# Designing a small helical binder against the endoribonuclease YbeY

The target is the endoribonuclease YbeY from Tissierellia, shown here as a sequence that may be one domain of the protein. YbeY is a conserved bacterial enzyme linked to ribosomal RNA processing. The binder is a 73-residue minibinder.

Target sequence: MLVLIDQRNDSFPLEEKYFNQIEKAISMSLKMAGYGDDYEFSFSIVDEDEIRELNRDYRENDSITDVLSFPLYEREDIPAQGMLGDIVICAKRAKEQSEEFGHSYEREIVYLTVHSVLHLLGYDHEEDDEKSEMRQIEKSIMKELGVFK

Starting binder: SELIEEIFDLIEELEKEIKGVPGFAHALASIKLRAEYFERAMKSGEYTEESLENLLRMVRALKEAFEEQKAKQ

Predicted complex (target, then binder):
């Protein structure tokens, strides 16, 4: 497994101590979703302006968000190896959300990573509810990772 | 290298036509994010020629798929 980490945000960078947690989160998500570990991901840390532009230009949503993902395949077409897709995180927005929800910053980064990998694997549907397949596997992965508040 | 330049030329060409076409827009975003990563990584030497060749194949395939869909209209 290869994660191409691209720190684009100089004013609110993601500290390198979180990179191991990101890689573990991706690996556990692949394993628990039933995939191998021979994938490549890009993982970009951007500021609010850049994530807003990406959201506007490629998702038709002109707003700041905490995370974006760009899947390359439908679930039934996921290859055995190679480039799987891209994850973009606004670290500042993630920090603000962790404080709003009463979670550690580490837990928030890990959650957004797990969530994004599942989207890249084709779990994403606009109207997911609390008992959706995606929500259930997210809870299981987070439990296995054991990241505490 | 000449590979990264060709990749960016193709990205720029496609950006003019693909914006707002959901399936193609996501693929283009993915290719662009990776191209920008490799452009920075080339300064530090943290890339492979094979990675650039793979990305070039992806952007060429995207262009061919988009042109084929346009021809159906």
């Amino acid at each position: 497994m290869l994660v191409l980490i691209d720190q684009r945000n100089d004013s609110f960078p993601l500290e390198e101590k979180y990179f191991n947690q990101i890689e573990k989160a991706i690996s556990m998500s692949l394993k628990m979703a039933g995939y191998g570990d021979d994938y490549e991901f890009s993982f970009s840390i951007v500021d609010e302006d850049e994530i807003r532009e990406l959201n506007r230009d490629y998702r038709e949503n002109d707003s700041i968000t905490d995370v974006l993902s760009f899947p390359l395949y439908e679930r039934e077409d996921i290859p055995a190896q190679g480039m799987l897709g891209d994850i973009v995180i606004c670290a500042k927005r993630a920090k603000e959300q962790s404080e709003e929800f009463g979670h550690s910053y580490e837990r928030e980064i890990v959650y957004l990573t797990v969530h994004s990998v599942l989207h890249l694997l084709g779990y994403d549907h606009e109207e997911d509810d609390e008992k959706s397949e995606m929500r259930q596997i997210e809870k299981s992965i987070m439990k296995e990772l054991g990241v505490f508040k | 290298s000449e590979l990264i330049e060709e990749i960016f030329d193709l990205i720029e060409e496609l950006e003019k036509e693909i914006k707002g076409v959901p399936g193609f827009a996501h693929a283009l975003a993915s290719i662009k994010l990776r191209a920008e990563y490799f452009e920075r990584a080339m300064k530090s030497g943290e890339y492979t020629e094979e990675s650039l060749e793979n990305l070039l194949r992806m952007v060429r395939a995207l262009k061919e798929a988009f042109e084929e869909q346009k021809a159906k209209q």

All structures and binding effects described here are computed predictions, not laboratory measurements.

## The site and the starting interface

The target's surface here is mixed. Leu2, Leu4, Leu54, Phe70 and Met83 offer greasy patches, Tyr58 and Tyr73 add aromatic rings, and charges sit among them: acidic Asp6, Glu40, Glu50, Asp77 and Asp86, and basic Arg8 and Arg59.

In the starting model, the binder's helix 2 does most of the work. Its Arg34 and Arg40 pair with target acids, its Glu36 pairs with the target's Arg8, and its Ala29, Leu33 and Tyr37 cover nonpolar surface. Helix 1 contributes Glu15 and Lys19, and helix 3 contributes Met58. Each round below modifies the running best, which at first is this design.

## Round 1: E15M and S30Y

Both changes replace a polar contact. On helix 1, the binder's Glu15 hydrogen-bonds to the target's Tyr58; on helix 2, its Ser30 hydrogen-bonds to the target's Asp86. Methionine is greasy and flexible, while tyrosine is far larger than serine.

The pair scores far below the running best, which stays as it was. The model is too uncertain to read new contacts from. One inference is that losing two polar partners at once hurts, but the two effects cannot be separated.

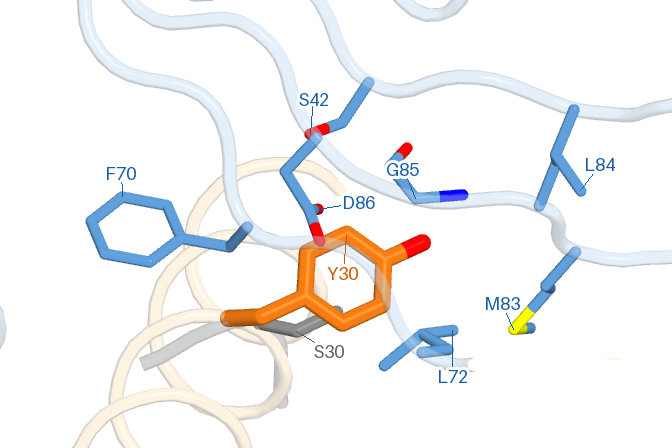
S30Y near the target's Ser42, Phe70, Asp86 and neighboring residues, laid onto the earlier design's pose, with the old side chain gray, the new one orange and the target blue. The close-ups each come from a single predicted structure, whose polar contacts are dashed; the text counts only contacts that most of the models share.

## Round 2: E15Q, L33N and F38Y

Glu15 changes again, this time to its neutral cousin. On helix 2, the binder's Leu33 lies against the target's Phe70, Asp86 and Val88, and its backbone hydrogen-bonds to the target's Arg8. Phe38 only grazes the target's Leu4.

This trio strongly underperforms in silico and is dropped. The binder settles in a different pose, where Gln15 has no steady partner, Asn33 just brushes Arg8, and Tyr38 still grazes Leu4. A likely contributor is the polar Asn33, which replaces a side chain that had covered nonpolar surface.

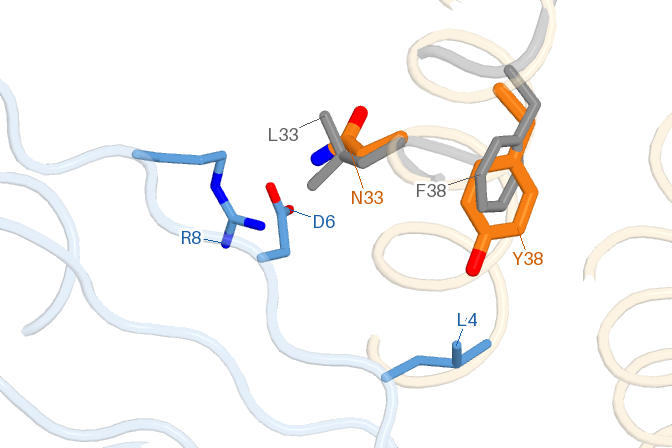
L33N and F38Y beside the target's Leu4, Asp6 and Arg8, with the old binder laid onto the new pose.

## Round 3: G20E and R34M

The binder's Gly20, on helix 1, barely meets the target's Glu60. Arg34, on helix 2, is much busier: it forms salt bridges with the target's Glu40 and Asp86, lies along Met83 and hydrogen-bonds to the backbone of Gly85.

The double change is predicted to impair binding, so the running best stands. In a different pose, Met34 rests on the target's Leu4 and Asp6, and Glu20 finds no steady contact. Methionine cannot replace arginine's positive charge among these acids, which probably matters.

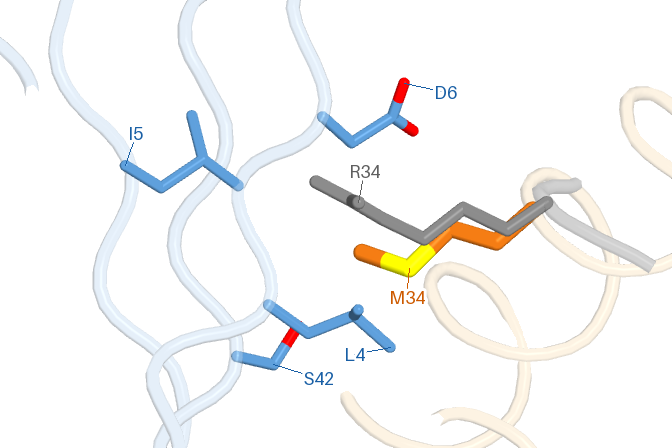
R34M near the target's Leu4, Ile5, Asp6 and Ser42, with the old binder laid onto the new pose.

## Round 4: R40V and S51Y

Arg40 sits near the end of the binder's helix 2. It forms a salt bridge with the target's Asp6 and also lies against Arg8, a neighbor of like charge. Ser51, on helix 3, has no steady contact.

The variant scores below the running best and is not kept. The pose differs: Val40 touches nothing steadily, while Tyr51 gains a place against the target's Leu4. The new aromatic contact apparently does not make up for the lost charge pair with Asp6, though the two changes were not tested apart.

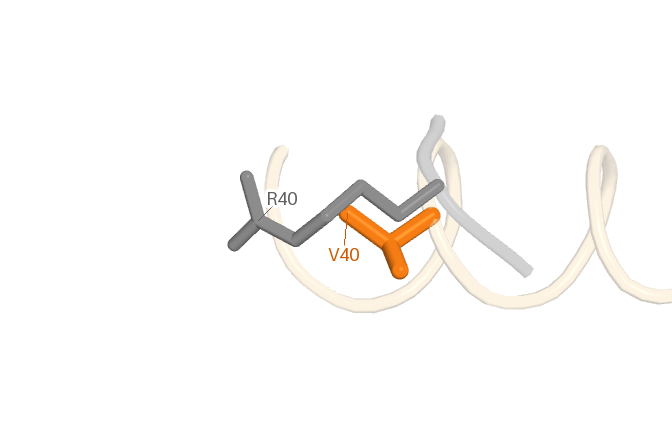
R40V in the new pose, with the old binder laid onto it and no target residue close enough to be drawn.

## Round 5: L28I, R34E and S51V

The binder's Leu28 leans on the target's Tyr58, and isoleucine alters only its shape. Arg34 faces Glu40 and Asp86 as before, but glutamate reverses its charge. Ser51 is still without a partner.

Affinity is expected to be greatly reduced, and the design is set aside. In another pose, Glu34 hydrogen-bonds to the target's Ser42 and Ser44 but lies close to the acidic Asp6 and Asp86. Ile28 and Val51 have no steady contacts. Repulsion between like charges around Glu34 is the plainest candidate for the loss.

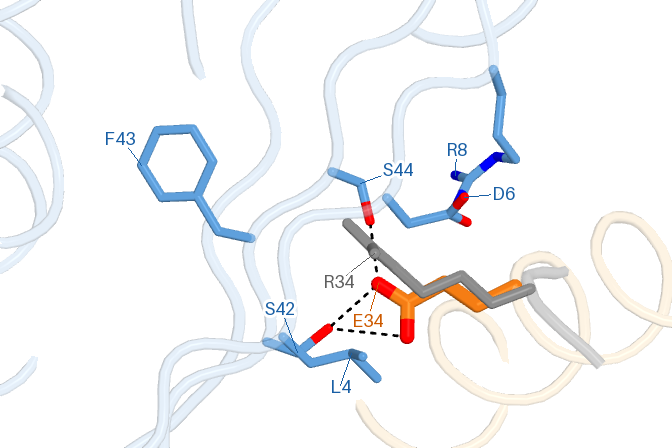
R34E near the target's Leu4, Asp6, Arg8, Ser42, Phe43 and Ser44, with the old binder laid onto the new pose.

## Round 6: H26W and S30N

On helix 2, the binder's His26 rests on the target's Arg59 and Phe70, and Ser30 holds its hydrogen bond to Asp86. Tryptophan is larger and greasier than histidine; asparagine is a little larger than serine and still polar.

Together they underperform in silico, leaving the running best in place. Trp26 now meets Tyr58 and Phe70, and Asn30 hydrogen-bonds to Arg8, Ser44 and Asp86, all on the target. The pose has changed, and these contacts do not explain the drop.

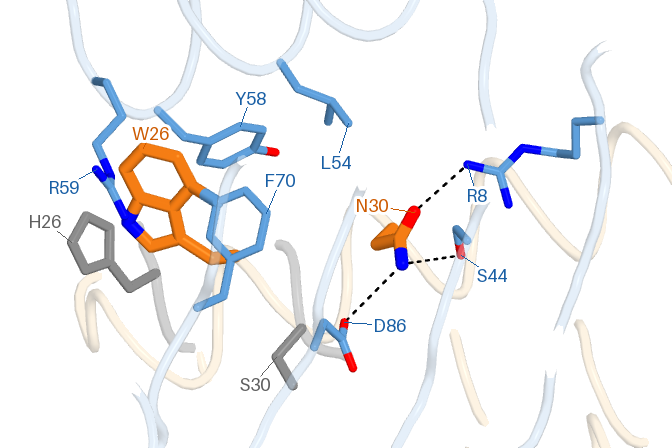
H26W and S30N among the target's Arg8, Ser44, Leu54, Tyr58, Arg59, Phe70 and Asp86.

## Round 7: A29G, Y37I and F38I

All three positions lie on the binder's helix 2. Ala29 sits against the target's Tyr58 and Phe70, Tyr37 covers Leu4 and Asp6, and Phe38 grazes Leu4. The changes remove one small side chain and two aromatic rings.

Binding is predicted to be badly impaired, and the earlier design is retained. No reliable pose emerges, so the new contacts cannot be described. Loss of aromatic surface is a reasonable suspicion, with no way to divide the blame among the three.

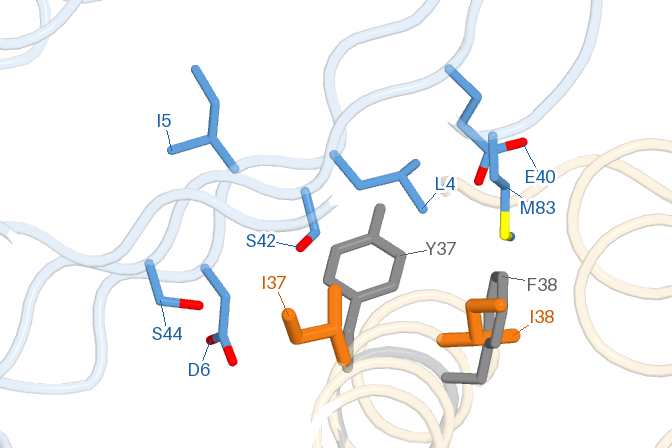
Y37I and F38I near the target's Leu4, Ile5, Asp6, Glu40, Ser42, Ser44 and Met83.

## Round 8: A29L and A65N

Ala29 is changed again, now to a larger nonpolar residue. It still faces the target's Tyr58 and Phe70. Ala65, on helix 3, has no steady contact.

The pair outperforms its predecessor in silico and becomes the running best. Leu29 keeps both aromatic neighbors, and the binder's His26 gains a hydrogen bond to the backbone of the target's Pro71. Helix 1 loses its contacts through Glu15 and Lys19. Leucine's greater nonpolar bulk probably suits this patch, especially as Asn65 touches nothing steadily here, but neither change was tested alone.

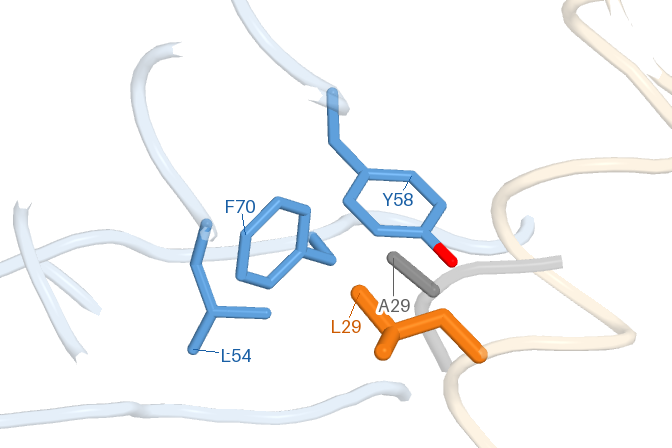
A29L beside the target's Leu54, Tyr58 and Phe70.

## Round 9: A25P, A35R and N54Q

The binder's Ala25, near the beginning of helix 2, touches the target's Tyr58. Ala35, farther along that helix, and Asn54, on helix 3, have no steady target contacts.

Affinity is expected to be greatly enhanced, and all three changes are carried forward. The pose shifts. Pro25 only skims Tyr58 and Arg35 stays free, but Gln54 now lies against the target's Leu2, and the binder's Leu55 reaches Leu4. Arg34 loses Glu40 and gains a hydrogen bond to Ser42. Glutamine's extra length may help it reach Leu2, though the gain belongs to the trio.

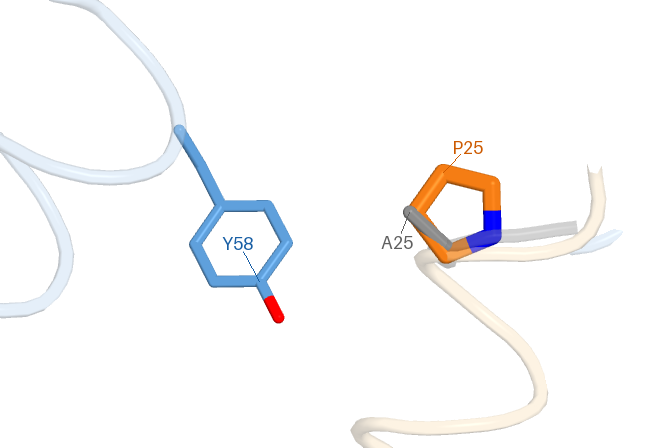
A25P beside the target's Tyr58.

## Round 10: S30Y, E68V and K72R

Tyrosine returns at position 30, where serine hydrogen-bonds to the target's Asp86. On helix 3 of the running best, Glu68 hydrogen-bonds to the target's Tyr73, and Lys72 forms a salt bridge with Asp77.

This version scores below the running best and goes no further. Tyr30 spreads over Leu72, Met83, Gly85 and Asp86, Val68 has no steady contact, and Arg72 keeps the salt bridge. Meanwhile helix 3 loses contacts with Leu2 and Leu4. Tyrosine's bulk may disturb the fit, but E68V also removes a hydrogen bond.

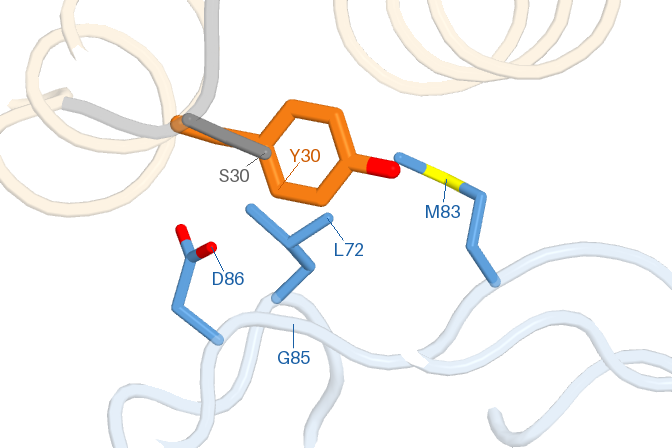
S30Y near the target's Leu72, Met83, Gly85 and Asp86.

## Round 11: L29R and E68M

Leu29 now lies among the target's Leu54, Tyr58 and Phe70. The change puts a long, positively charged side chain there. Glu68, which hydrogen-bonds to Tyr73, becomes the nonpolar methionine.

The result falls far below the running best in silico, so Leu29 and Glu68 remain. Arg29 still touches Leu54 and Phe70, and Met68 rests on Tyr73, but His26 loses its contacts with Pro71. A charge in a mostly nonpolar pocket is a likely cost.

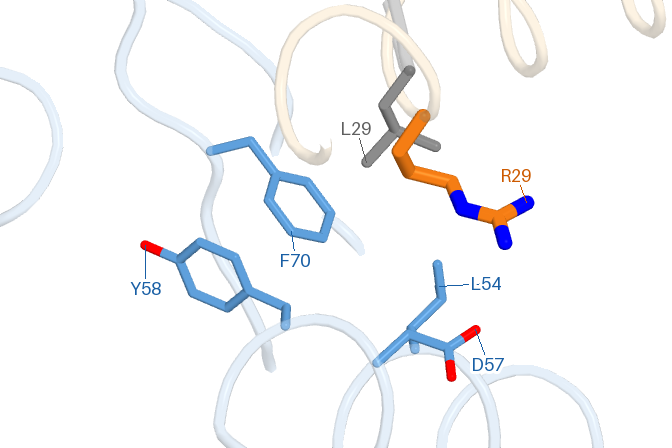
L29R near the target's Leu54, Asp57, Tyr58 and Phe70.

## Round 12: R40Y and Q69E

The binder's Arg40 still pairs with the target's Asp6 and lies along Arg8. Gln69, on helix 3, rests against Tyr73. One change removes a positive charge; the other adds a negative one.

Binding is predicted to be severely impaired, and neither change is kept. Tyr40 retains only the contact with Arg8, while Glu69 comes near the like-charged Asp77. Both shifts in charge look unfavorable, and losing the pairing with Asp6 echoes what happened with R40V.

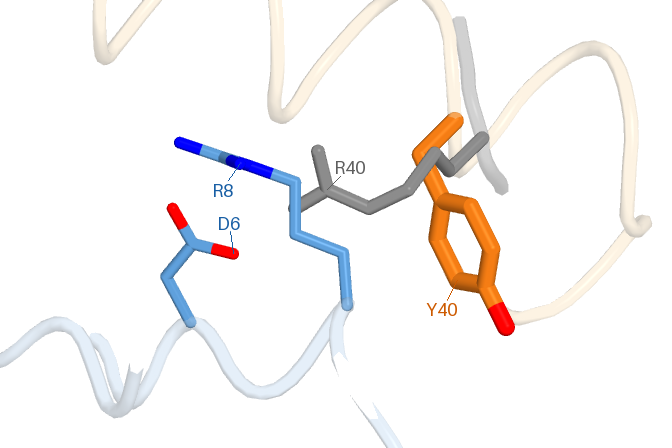
R40Y beside the target's Asp6 and Arg8.

## Round 13: L29E, M58F and A61L

Leu29 receives a negative charge this time. On helix 3, the binder's Met58 spans the target's Leu2, Leu4, Glu40, Phe41 and Met83, and Ala61 touches Glu40. Phenylalanine is stiffer than methionine, and leucine is bulkier than alanine.

The trio is predicted to bind far worse than the running best and is discarded. The pose shifts. Glu29 forms a salt bridge with Arg59, Phe58 loses Leu2, and Leu61 adds Met83. As with L29R, placing a charge in the nonpolar pocket may cost more than its new contact returns, but three changes are tangled together.

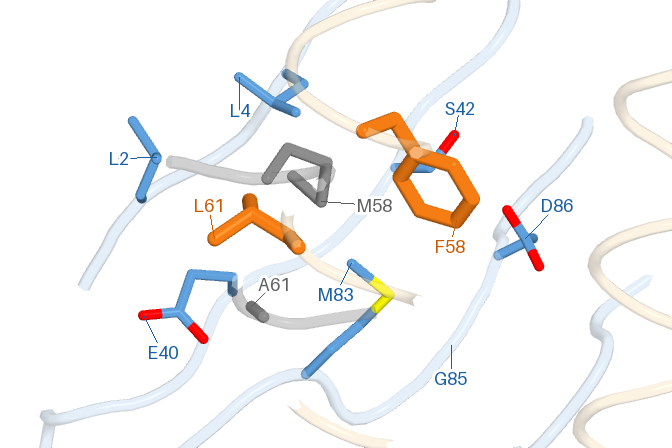
M58F and A61L near the target's Leu2, Leu4, Glu40, Ser42, Met83, Gly85 and Asp86.

## Round 14: L29F, Y37F and Q69R

Here Leu29 stays nonpolar but becomes aromatic. Tyr37, lying over the target's Leu4 and Asp6, loses only its hydroxyl group. Gln69, against Tyr73, becomes a positively charged arginine.

Affinity is expected to be reduced, and the running best is unchanged. Phe29 keeps its old neighbors and adds Val88, Phe37 keeps both of its contacts, and Arg69 has none that is steady. His26 also loses Pro71. More contact around residue 29 has not brought a better prediction, and the contacts do not say why.

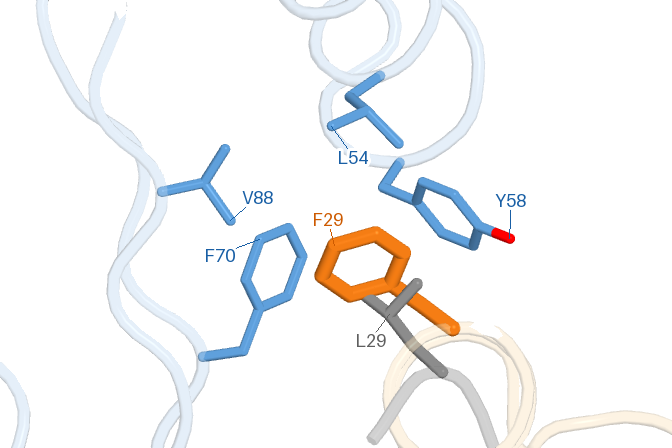
L29F among the target's Leu54, Tyr58, Phe70 and Val88.

## Round 15: M58K and Q69M

Met58 is the binder's broadest contact on helix 3, touching Leu2, Leu4, Glu40, Phe41 and Met83. Lysine is also long and flexible, but charged. Gln69 again starts against Tyr73.

The pair scores far below the running best and is rejected. After a shift in pose, Lys58 keeps Leu2 and Glu40 and forms a salt bridge with the target's Asp38, while Met69 stays on Tyr73. The new charge pair probably does not repay the lost nonpolar contacts.

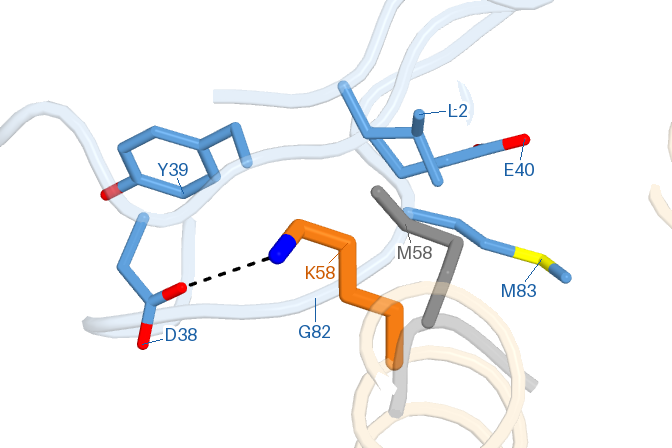
M58K near the target's Leu2, Asp38, Tyr39, Glu40, Gly82 and Met83, with the old binder laid onto the new pose.

## Round 16: R34K and Q69K

In the running best, Arg34 hydrogen-bonds to the target's Ser42 and forms a salt bridge with Asp86. Lysine keeps the positive charge. Gln69 also becomes lysine.

The prediction is essentially level with the running best, so the existing design is retained. Lys34 keeps the salt bridge and touches Met83, and Lys69 hydrogen-bonds to the backbone of Leu72. Unlike methionine or glutamate, lysine preserves the charge that attracts Asp86, which may explain why position 34 tolerates it.

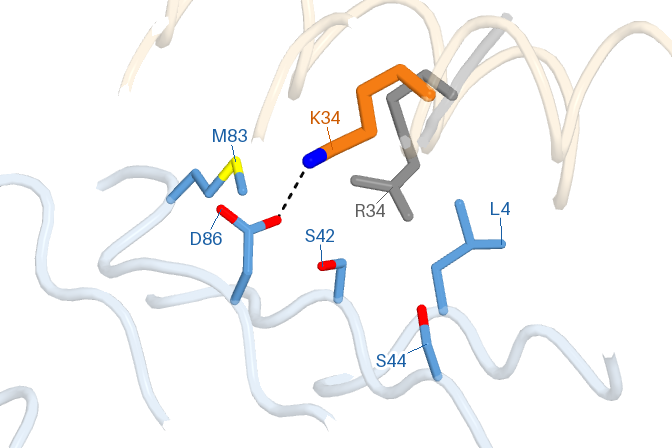
R34K near the target's Leu4, Ser42, Ser44, Met83 and Asp86.

## Round 17: L29F and E36R

Phenylalanine returns at position 29 with a different companion. The binder's Glu36 forms a salt bridge with the target's Arg8 but lies near the like-charged Glu50. Arginine reverses both relationships.

The combination is predicted to impair binding and is left behind. Phe29 touches more of the target, now including Leu68, Asp86 and Val88. Arg36 pairs with Glu50 and Glu53 but lies against the like-charged Arg8. That repulsion could contribute, although the contacts do not settle which change is responsible.

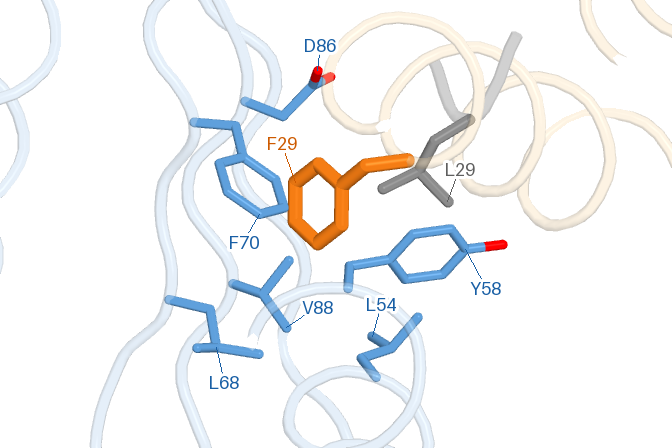
L29F among the target's Leu54, Tyr58, Leu68, Phe70, Asp86 and Val88.

## Round 18: A27Q and R57K

The binder's Ala27, on helix 2, scarcely meets the target's Leu72. Arg57, on helix 3, lies against Leu2 and forms a salt bridge with Glu40. Glutamine extends the first side chain; lysine keeps the charge of the second.

Together they outperform the previous design in silico, and both enter the running best. Gln27 now rests on Leu72, while Lys57 stays against Leu2 and Glu40 without a clear salt bridge. Gln27's added reach is a plausible source of the gain, but the pair was not split.

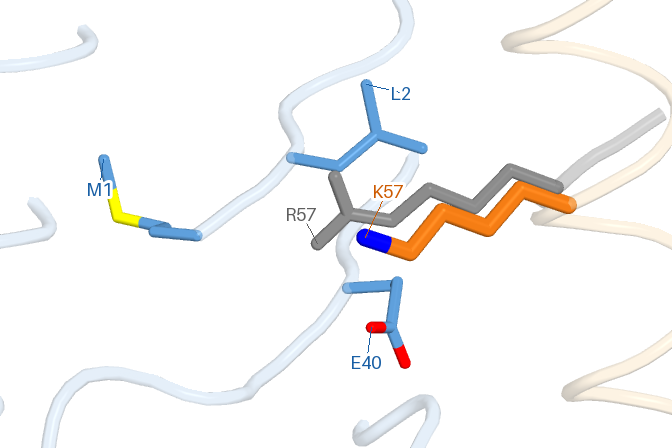
R57K near the target's Met1, Leu2 and Glu40.

## Round 19: L55H and N65F

Both changes are on helix 3. The binder's Leu55 sits against the target's Leu4. Asn65, introduced earlier, hydrogen-bonds to the backbone of Leu72 and touches Leu72 and Tyr73.

The pair scores far below the running best and is not adopted. His55 still meets Leu4, and Phe65 still covers Leu72 and Tyr73, but the hydrogen bond at position 65 is gone. Tyr37 also loses Leu4 and Asp6. A more polar residue on Leu4 and a lost polar partner both look unhelpful.

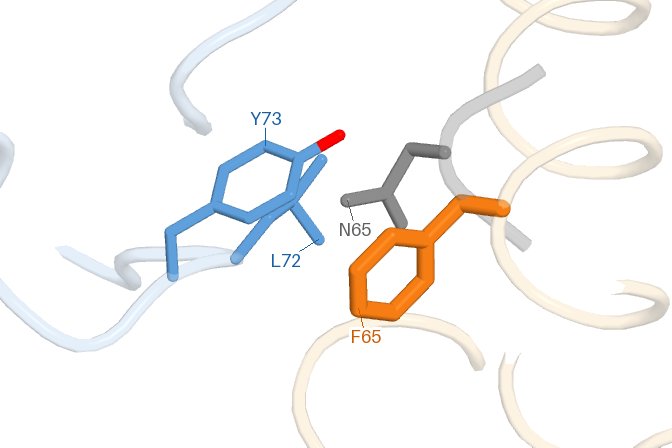
N65F beside the target's Leu72 and Tyr73.

## The best design

The overall best is the design from round 18, predicted to bind far better than the start. It carries A25P, A27Q, A29L, A35R, N54Q, R57K and A65N.

Final binder: SELIEEIFDLIEELEKEIKGVPGFPHQLLSIKLRREYFERAMKSGEYTEESLEQLLKMVRALKENFEEQKAKQ

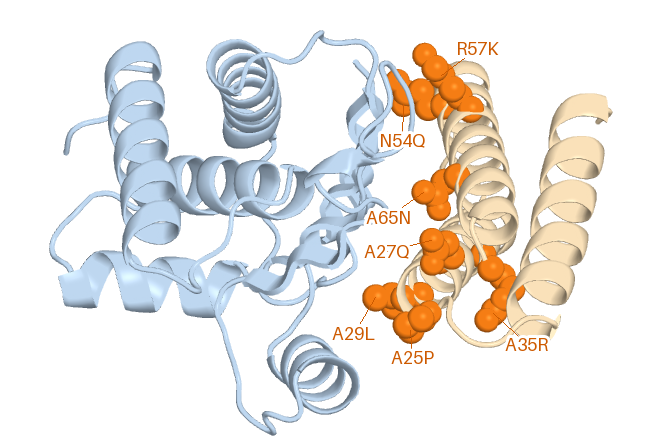
The whole final complex, with the target pale blue, the binder pale orange, and the side chains that differ from the start as orange spheres.

## What this target wants from a binder

The predictions favor two cooperating helices. On helix 2, position 29 wants a medium-sized nonpolar side chain against the target's Leu54, Tyr58 and Phe70. Leucine did best, while glycine, phenylalanine and either charge came with losses, always alongside other changes. Position 34 wants a positive charge near Asp86: arginine and lysine scored alike, but variants with methionine or glutamate fell. Arg40 suits Asp6, and Glu36 suits Arg8. Small, polar Ser30 is best left alone, since neither tyrosine nor asparagine came with a gain. Tyr37, Leu33 and His26 also look worth keeping, on thinner evidence.

On helix 3, the predictions favor flexible, nonpolar Met58 across Leu2, Leu4 and Met83, with Leu55 on Leu4. Gln54 and Lys57 support the contact with Leu2. Asn65 and Glu68 supply hydrogen bonds near Leu72 and Tyr73, and a positive charge at position 72 pairs with Asp77.

What to avoid is a charge in the nonpolar pocket, a negative charge facing the target's acids, or a bulkier residue chosen only because it touches more. Most changes traveled in groups, so these preferences are guides for the next calculation, not proven rules.